A tyrosine stands out on one strand of this PemK/MazF family toxin, flanked in sequence by a phenylalanine and a valine. Together they form a hydrophobic stretch of the site, which also takes in other strands, loops and several charged side chains.

The target sequence is: MRKGEVWVYYDRDSQKLRPAVVVGNKLLETDNDVVIAKLTSHEPRNEYDIKLEKWKEYGLRNESTVRCSKLFTLKEHELRFYVAQIDEEMTEKIKQTITRYILD

The binder is a nanobody, and it starts as: QVQLQESGGGLVQAGGSLRLSCAASGSNFRYLNFGWYRQAPGKQRELLASISRGGYINYADSVKDRFTISRDNAKNTVYLQINSLKPEDTAVYYCNSWGFDPNLDVDDYWGQGTQVTVSS

The predicted pose of the binder on its target:
């Protein structure tokens, strides 16, 4: 798995399959963890939310928002299947926004 | 409800080619997204390729020069052309499909798989 990949996972809070963006994928010999940022159908609500204009190209239903402040650690096997790769420019923007969120 | 049926697997010598098919029924094919995976015994399921409803295509690095995904909306079928086959390509090959609702909730569907065996 690479940063910027969109995967479907089972969200236990909502008990539904949902898409998410992989933002942390450091491979450790002892850990099979990934960090994801949640996707939502809502418009950006704060400076840490990023709109995905290319949602249709990614196979999503409508305009979608990456919530860079909504970070979760999952086991790698909780990611069920691949959806798309967000382009390199946008992936970099997501990484920088997460970093800013953590440091602010 | 979507049902997926893979076909086109079989025994082939190294260097050969196969065209795998994934026929979809039970829903509007043009609104679905599709992926191909494989799983060898004792290994994790591996993404090979995907094609979105909008035509966006992705390949795994391990296969991107040898495999080609395509879709034919008139035949409700997705294809995976697999060329220059190697013994390490021996696996069960699966297709999957998914669609999103307006809230980004997901329905997904998987086929039963088709065996590909590559002899040296």
């Amino acid at each position: 798995m690479r940063k910027g990949e969109v995967w479907v996972y089972y969200d236990r809070d909502s008990q539904k399959l949902r898409p998410a963006v992989v933002v942390g994928n450091k491979l450790l010999e002892t850990d099979n963890d990934v960090v994801i940022a949640k996707l939502t159908s809502h418009e950006p609500r704060n400076e840490y939310d990023i709109k995905l204009e290319k949602w249709k190209e990614y196979g999503l239903r409508n305009e979608s928002t990456v919530r860079c402040s909504k970070l979760f650690t999952l086991k790698e096997h909780e990611l069920r299947f691949y959806v798309a790769q967000i382009d390199e420019e946008m992936t970099e923007k997501i990484k920088q926004t997460i970093t800013r969120y953590i440091l602010d | 409800q979507v049902q997926l049926q893979e076909s086109g697997g079989g025994l082939v010598q190294a260097g050969g080619s196969l065209r795998l098919s994934c026929a979809a029924s039970g829903s509007n094919f043009r609104y679905l997204n599709f992926g191909w995976y494989r799983q060898a015994p004792g290994k994790q399921r591996e993404l090979l390729a995907s094609i979105s409803r909008g035509g966006y295509i992705n390949y795994a690095d391990s296969v991107k020069d040898r495999f080609t995904i395509s879709r034919d909306n008139a035949k409700n079928t997705v294809y995976l052309q697999i060329n220059s086959l190697k013994p390490e390509d021996t696996a069960v090959y699966y297709c999957n499909s998914w669609g999103f609702d307006p809230n980004l909730d997901v329905d997904d569907y998987w086929g039963q798989g088709t065996q590909v065996t590559v002899s040296s």

Every structure here is a prediction, and every verdict on binding comes from scoring the modelled interface rather than from measurement. Numbering runs sequentially along each chain, without an antibody scheme.

In the starting model, the nanobody's framework and CDR2 cover that tyrosine, target Y82, while CDR3 reaches from target F81 across V8 and P19 to K16 and R18. Each candidate is made from the best design so far, the template, and is compared with it.

The first candidate carries N103Y in CDR3 and scores far below the template. Binder N103 hydrogen-bonds to target R18 through its backbone, which tyrosine could in principle still do, yet the variant cannot be placed reliably on the toxin. The ring may be too bulky for this part of the loop.

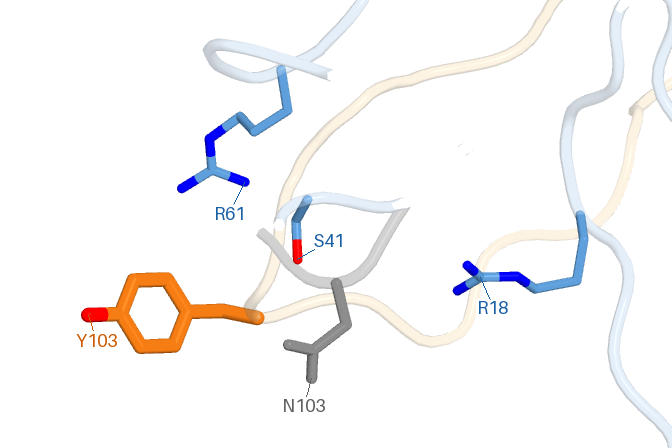
N103Y is overlaid on the earlier pose near target R18, S41 and R61, with the old side chain gray, the new one orange and target residues blue. Throughout, dashed lines are the polar contacts of just the one model drawn; the text goes by what most predictions agree on, which may be fewer bonds.

With N33D in CDR1 and F100G in CDR3, the modelled interface deteriorates sharply, and no dependable pose remains. In the template, binder N33 hydrogen-bonds to the backbone of target G59, and binder F100 lies against target V8, P19, G59, L60 and V83. Glycine would leave that hydrophobic patch uncovered, a plausible cause, although the new charge at 33 may contribute.

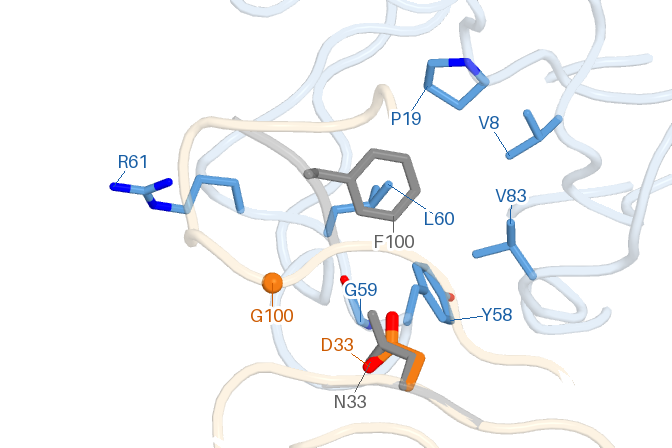
F100G and N33D are superimposed on the earlier pose, with target V8, P19, G59, L60 and V83.

L104V, on its own, scores far below the template. The binder's leucine reaches target P19, L39, T40 and S41, whereas with valine the docking becomes uncertain. Valine is also hydrophobic, but it is shorter and branches next to the backbone, so reach and shape probably matter here.

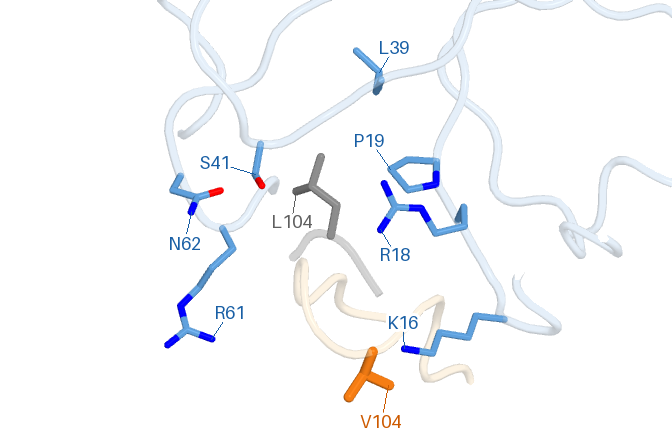
L104V is laid onto the earlier pose beside target P19, L39 and S41.

Pairing F100N with N103S makes the modelled interface deteriorate badly. The new residues have no trustworthy position, so I can reason only from the old contacts. A small polar amide seems a poor substitute for a phenyl ring against target L60 and V83, though its effect cannot be separated from that of the serine near target R18.

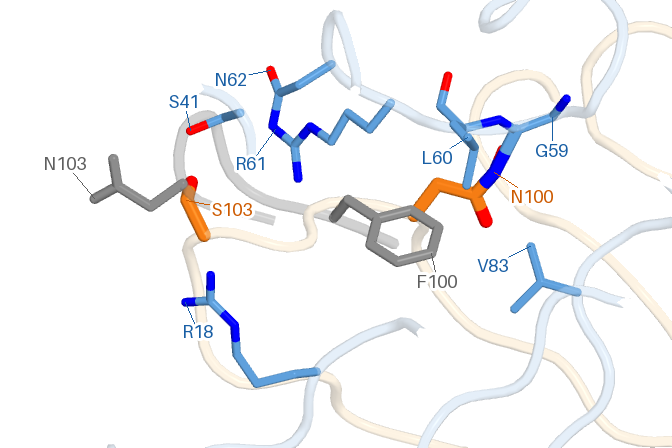
F100N and N103S appear with target R18, L60, R61 and V83.

Next comes N58K in CDR2, which scores above the template. The binder's asparagine hydrogen-bonds to target Y82 and rests against it. Lysine stays against that ring, also meets target W7, and forms a salt bridge with target E5. This looks like a natural use of lysine, with its methylenes along the aromatics and its charge at the carboxylate.

Nearby contacts shift too. Binder S52 gains a hydrogen bond to the backbone of target V83, and binder R53 and Y56 reach target G59 and Q85, respectively, while binder N33 and Y37 lose their bonds to the target backbone. N58K is carried forward.

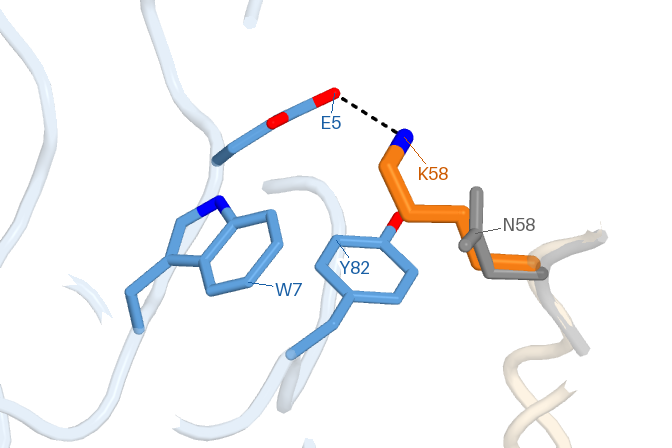
N58K is shown with target E5, W7 and Y82, the old binder overlaid on the new pose.

When G99I and D108E enter CDR3 together, the modelled interface improves. Binder G99 has no persistent partner, and isoleucine only grazes target R61. At 108, the longer glutamate keeps the contact with target F81 and adds a salt bridge to target R80. Target R61 also trades its packing against binder P102 for binder F100. This candidate alone cannot tell us which change matters, and both join the template.

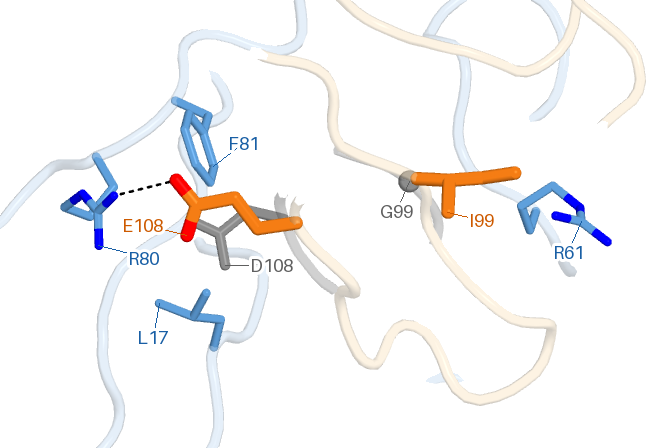
D108E and G99I are drawn with target L17, R61, R80 and F81.

A candidate combining W98L with the reversion I99G scores far below the template. Binder W98 spans target V8, F81 and V83, and leucine keeps V8 and F81 but no longer reaches V83. Glycine gives up the light touch on target R61, and binder E108 loses both target R80 and F81. A smaller hydrophobic face and a looser loop could each be responsible.

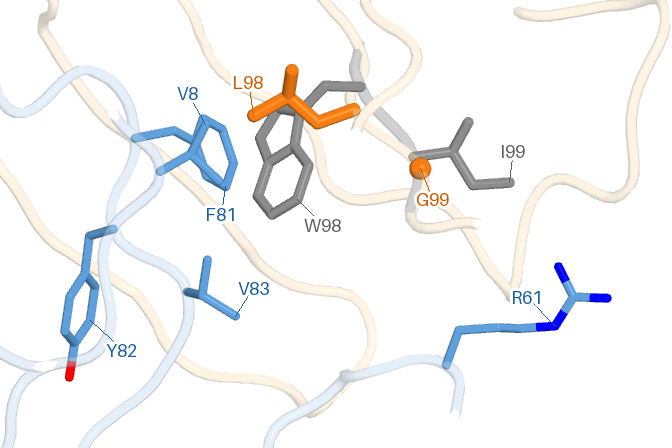
W98L and I99G are seen alongside target V8, R61, F81 and V83.

With I57S and K58R in CDR2, the modelled interface deteriorates greatly. Arginine retains the lysine's partners, target E5, W7 and Y82. Serine loses only a glancing contact with Y82, and binder Y56 comes away from target V83. These small differences do not explain so large a drop.

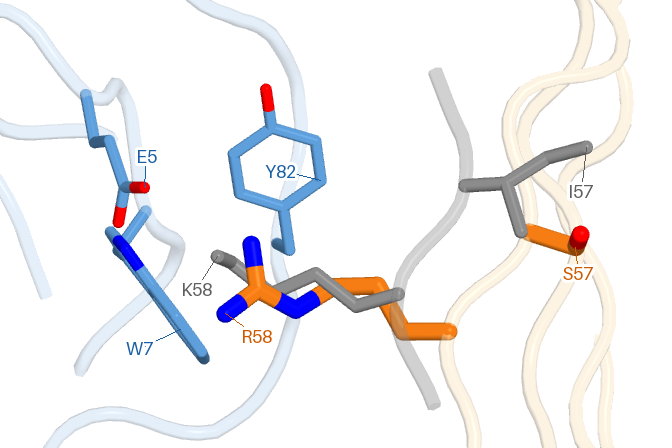
K58R and I57S are pictured with target E5, W7 and Y82.

K58N together with N103S scores below the template. Back at asparagine, binder position 58 still touches target Y82 but loses E5 and W7, while serine at 103 preserves the backbone hydrogen bond to target R18. Given the earlier result for N58K alone, the missing lysine is the likelier cause.

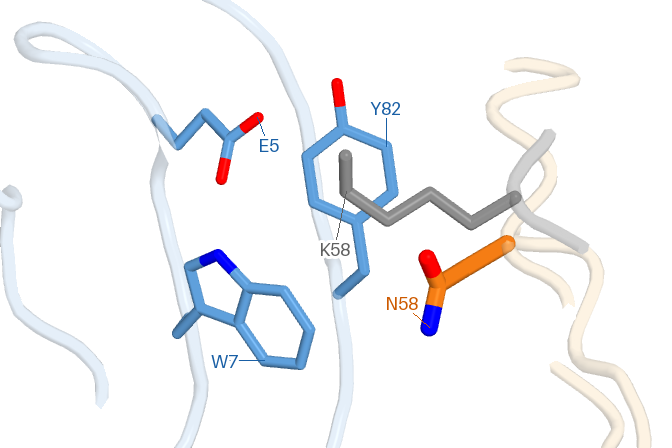
K58N is shown next to target E5, W7 and Y82.

The candidate with I57L and F100R scores far below the template and has no convincing placement on the toxin. Binder I57 only brushes target Y82, whereas F100 sits among target V8, P19, L60, R61 and V83. Arginine would bring a positive charge into a largely nonpolar patch beside another arginine. I suspect that change most, though it is not isolated here.

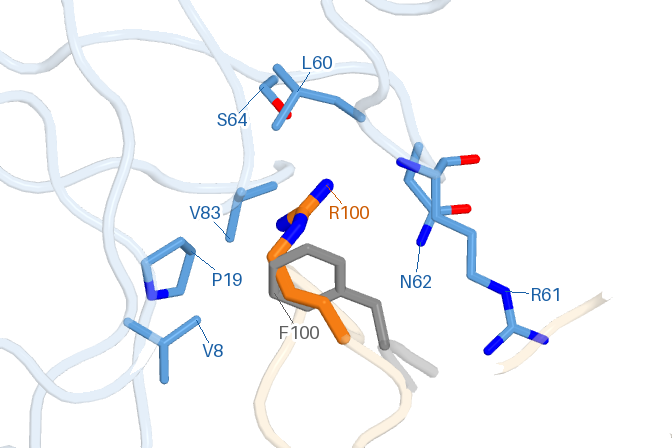
F100R is drawn among target V8, P19, L60, R61 and V83.

Reverting one residue, E108D, leaves the score about level. Aspartate still lies against target F81 but loses the salt bridge to R80, and binder V106 gains a main-chain hydrogen bond with target L17. The bridge therefore seems to add little overall, which points to G99I as the source of the earlier joint gain, perhaps through stiffening CDR3. The template keeps E108.

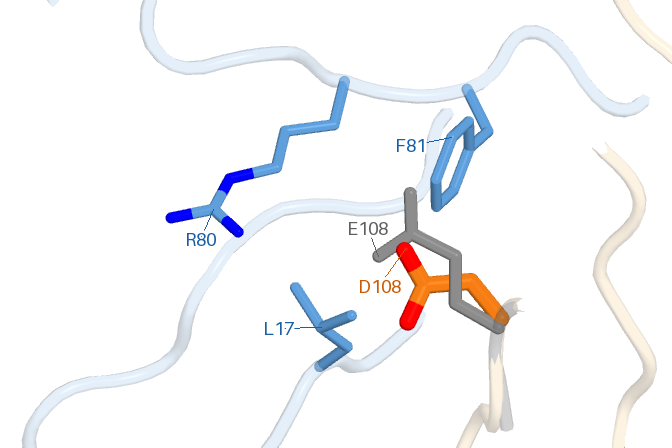
E108D appears beside target L17, R80 and F81.

V106A and E108Y together cause the modelled interface to deteriorate severely, leaving the pose unresolved. In the template, binder V106 covers target V8 and L17, and alanine would cover less. Tyrosine at 108 removes an acid and adds a large ring by target R80 and F81. Since the salt bridge appears dispensable, lost packing or crowding is the more likely explanation.

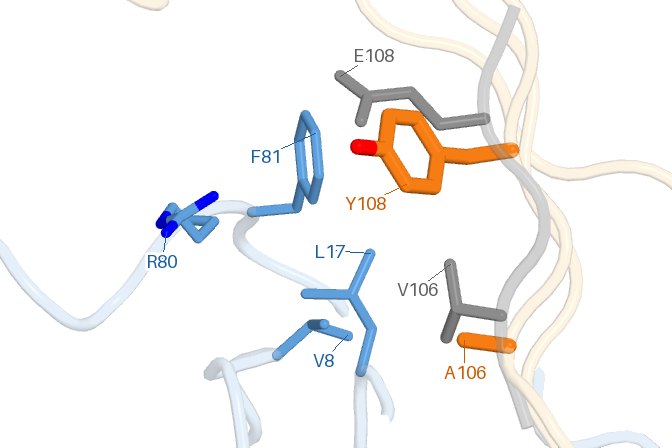
E108Y and V106A are displayed with target V8, L17, R80 and F81.

Back in CDR2, G54L with Y56I scores about the same as the template, which stays as it is. Where glycine hardly meets target E57, leucine rests on E57 and G59. Binder Y56 runs along target Y82 through Q85, but isoleucine retains only A84, and binder S52 loses its hold on target V83. New contacts elsewhere, with target F81 and L17, may help balance those losses.

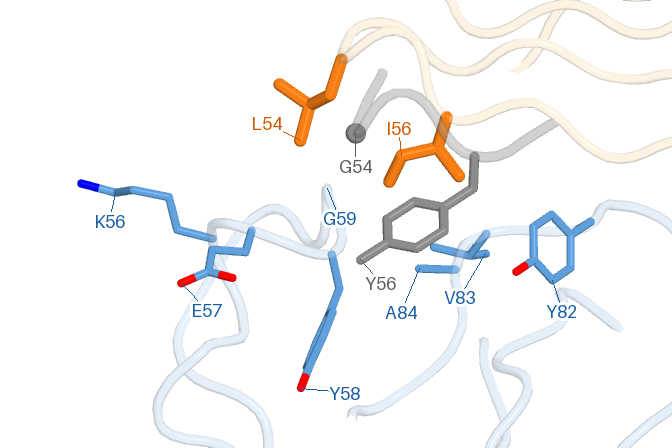
Y56I and G54L are shown with target E57, G59, Y82, V83 and A84.

Taken alone, G54L scores below the template. Leucine now touches target G59, but binder R53 loses that same residue, and S52 again loses its hydrogen bond and packing with target V83. Y56I thus appears to offset the cost of the leucine, possibly because two bulky side chains at 54 and 56 are hard to accommodate together.

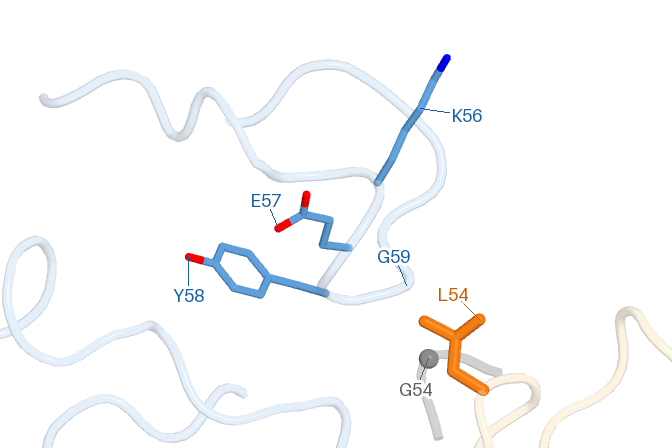
G54L is viewed with target K56, E57, Y58 and G59.

With G54A in CDR2 and P102Y in CDR3, the modelled interface improves. Alanine extends the glycine's faint contact with target E57 to Y58 and G59, and tyrosine keeps the backbone hydrogen bond that proline makes to target N62. Binder Y31 newly settles against target R61. A subtle adjustment of the loops may be at work, but the contacts do not single out either change. Both pass into the template.

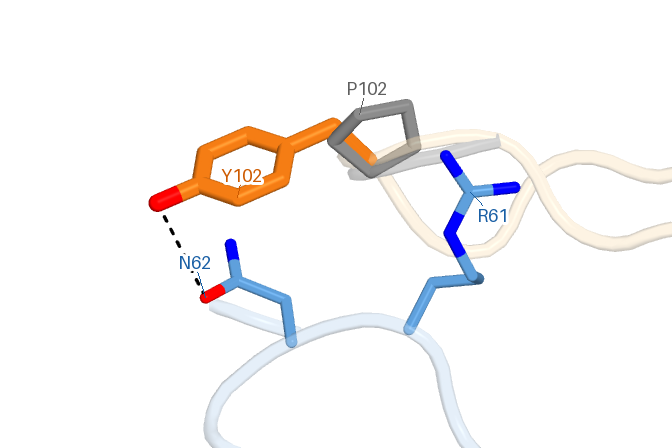
P102Y is drawn next to target R61 and N62.

Y56M combined with F100R scores far below this template, and the model cannot settle on a binding position. Methionine removes the binder's ring from the target strand at Y82 through Q85, while arginine again replaces the ring by target P19, L60 and V83. The result fits the other changes at 100, although Y56M may share the blame.

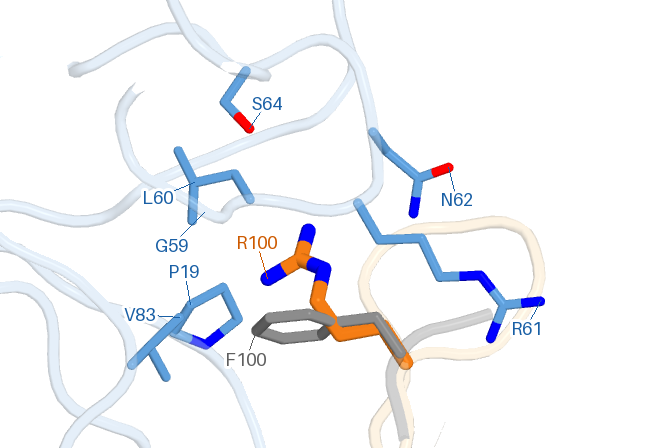
F100R is pictured with target P19, G59, L60, R61 and V83.

The single change F100Y makes the modelled interface deteriorate steeply. Tyrosine keeps target P19 and R61, including the backbone hydrogen bond to R61, but loses V8, L60 and V83. Binder N103 and L104 also lose their backbone bonds to target R18, and binder Y31 leaves R61. I infer that the patch has neither room nor a polar partner for the hydroxyl, so the ring shifts and disturbs the loop.

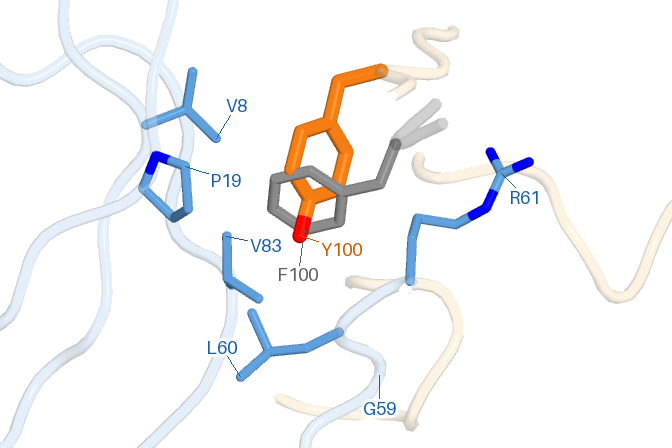
F100Y is shown amid target V8, P19, L60, R61 and V83.

The best design overall is the template carrying G54A, N58K, G99I, P102Y and D108E. It scores far above the starting nanobody, and its interface is predicted with confidence.

Its sequence is: QVQLQESGGGLVQAGGSLRLSCAASGSNFRYLNFGWYRQAPGKQRELLASISRAGYIKYADSVKDRFTISRDNAKNTVYLQINSLKPEDTAVYYCNSWIFDYNLDVDEYWGQGTQVTVSS

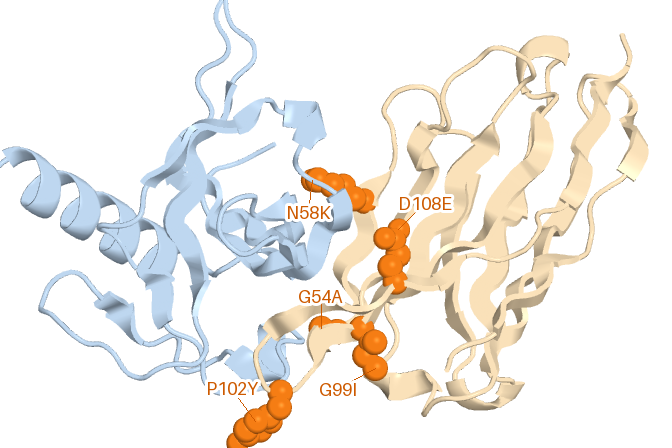
The whole final complex has the target in pale blue and the binder in pale orange, with side chains that differ from the start as orange spheres.

For this target, the predictions favor a closely fitted hydrophobic CDR3. Binder position 100 calls for phenylalanine against target V8, P19, L60 and V83, and position 104 prefers leucine to valine by target P19, T40 and S41. Binder W98 and V106 are worth keeping too, though the evidence for them comes from paired changes. Binder D105 pairs with target K16 and R18 in the model, but its importance is untested.

Around that core, the predictions favor lysine at binder 58, reaching past target W7 and Y82 to E5. They also support a small residue at 54 that leaves binder S52 and Y56 on the target strand, and probably isoleucine over glycine at 99. Either acid serves at 108, and tyrosine is accommodated at 102. The things to avoid are a polar group, a charge or a cavity at 100, a shorter side chain at 104, tyrosine at 103, and leucine at 54 while Y56 is in place.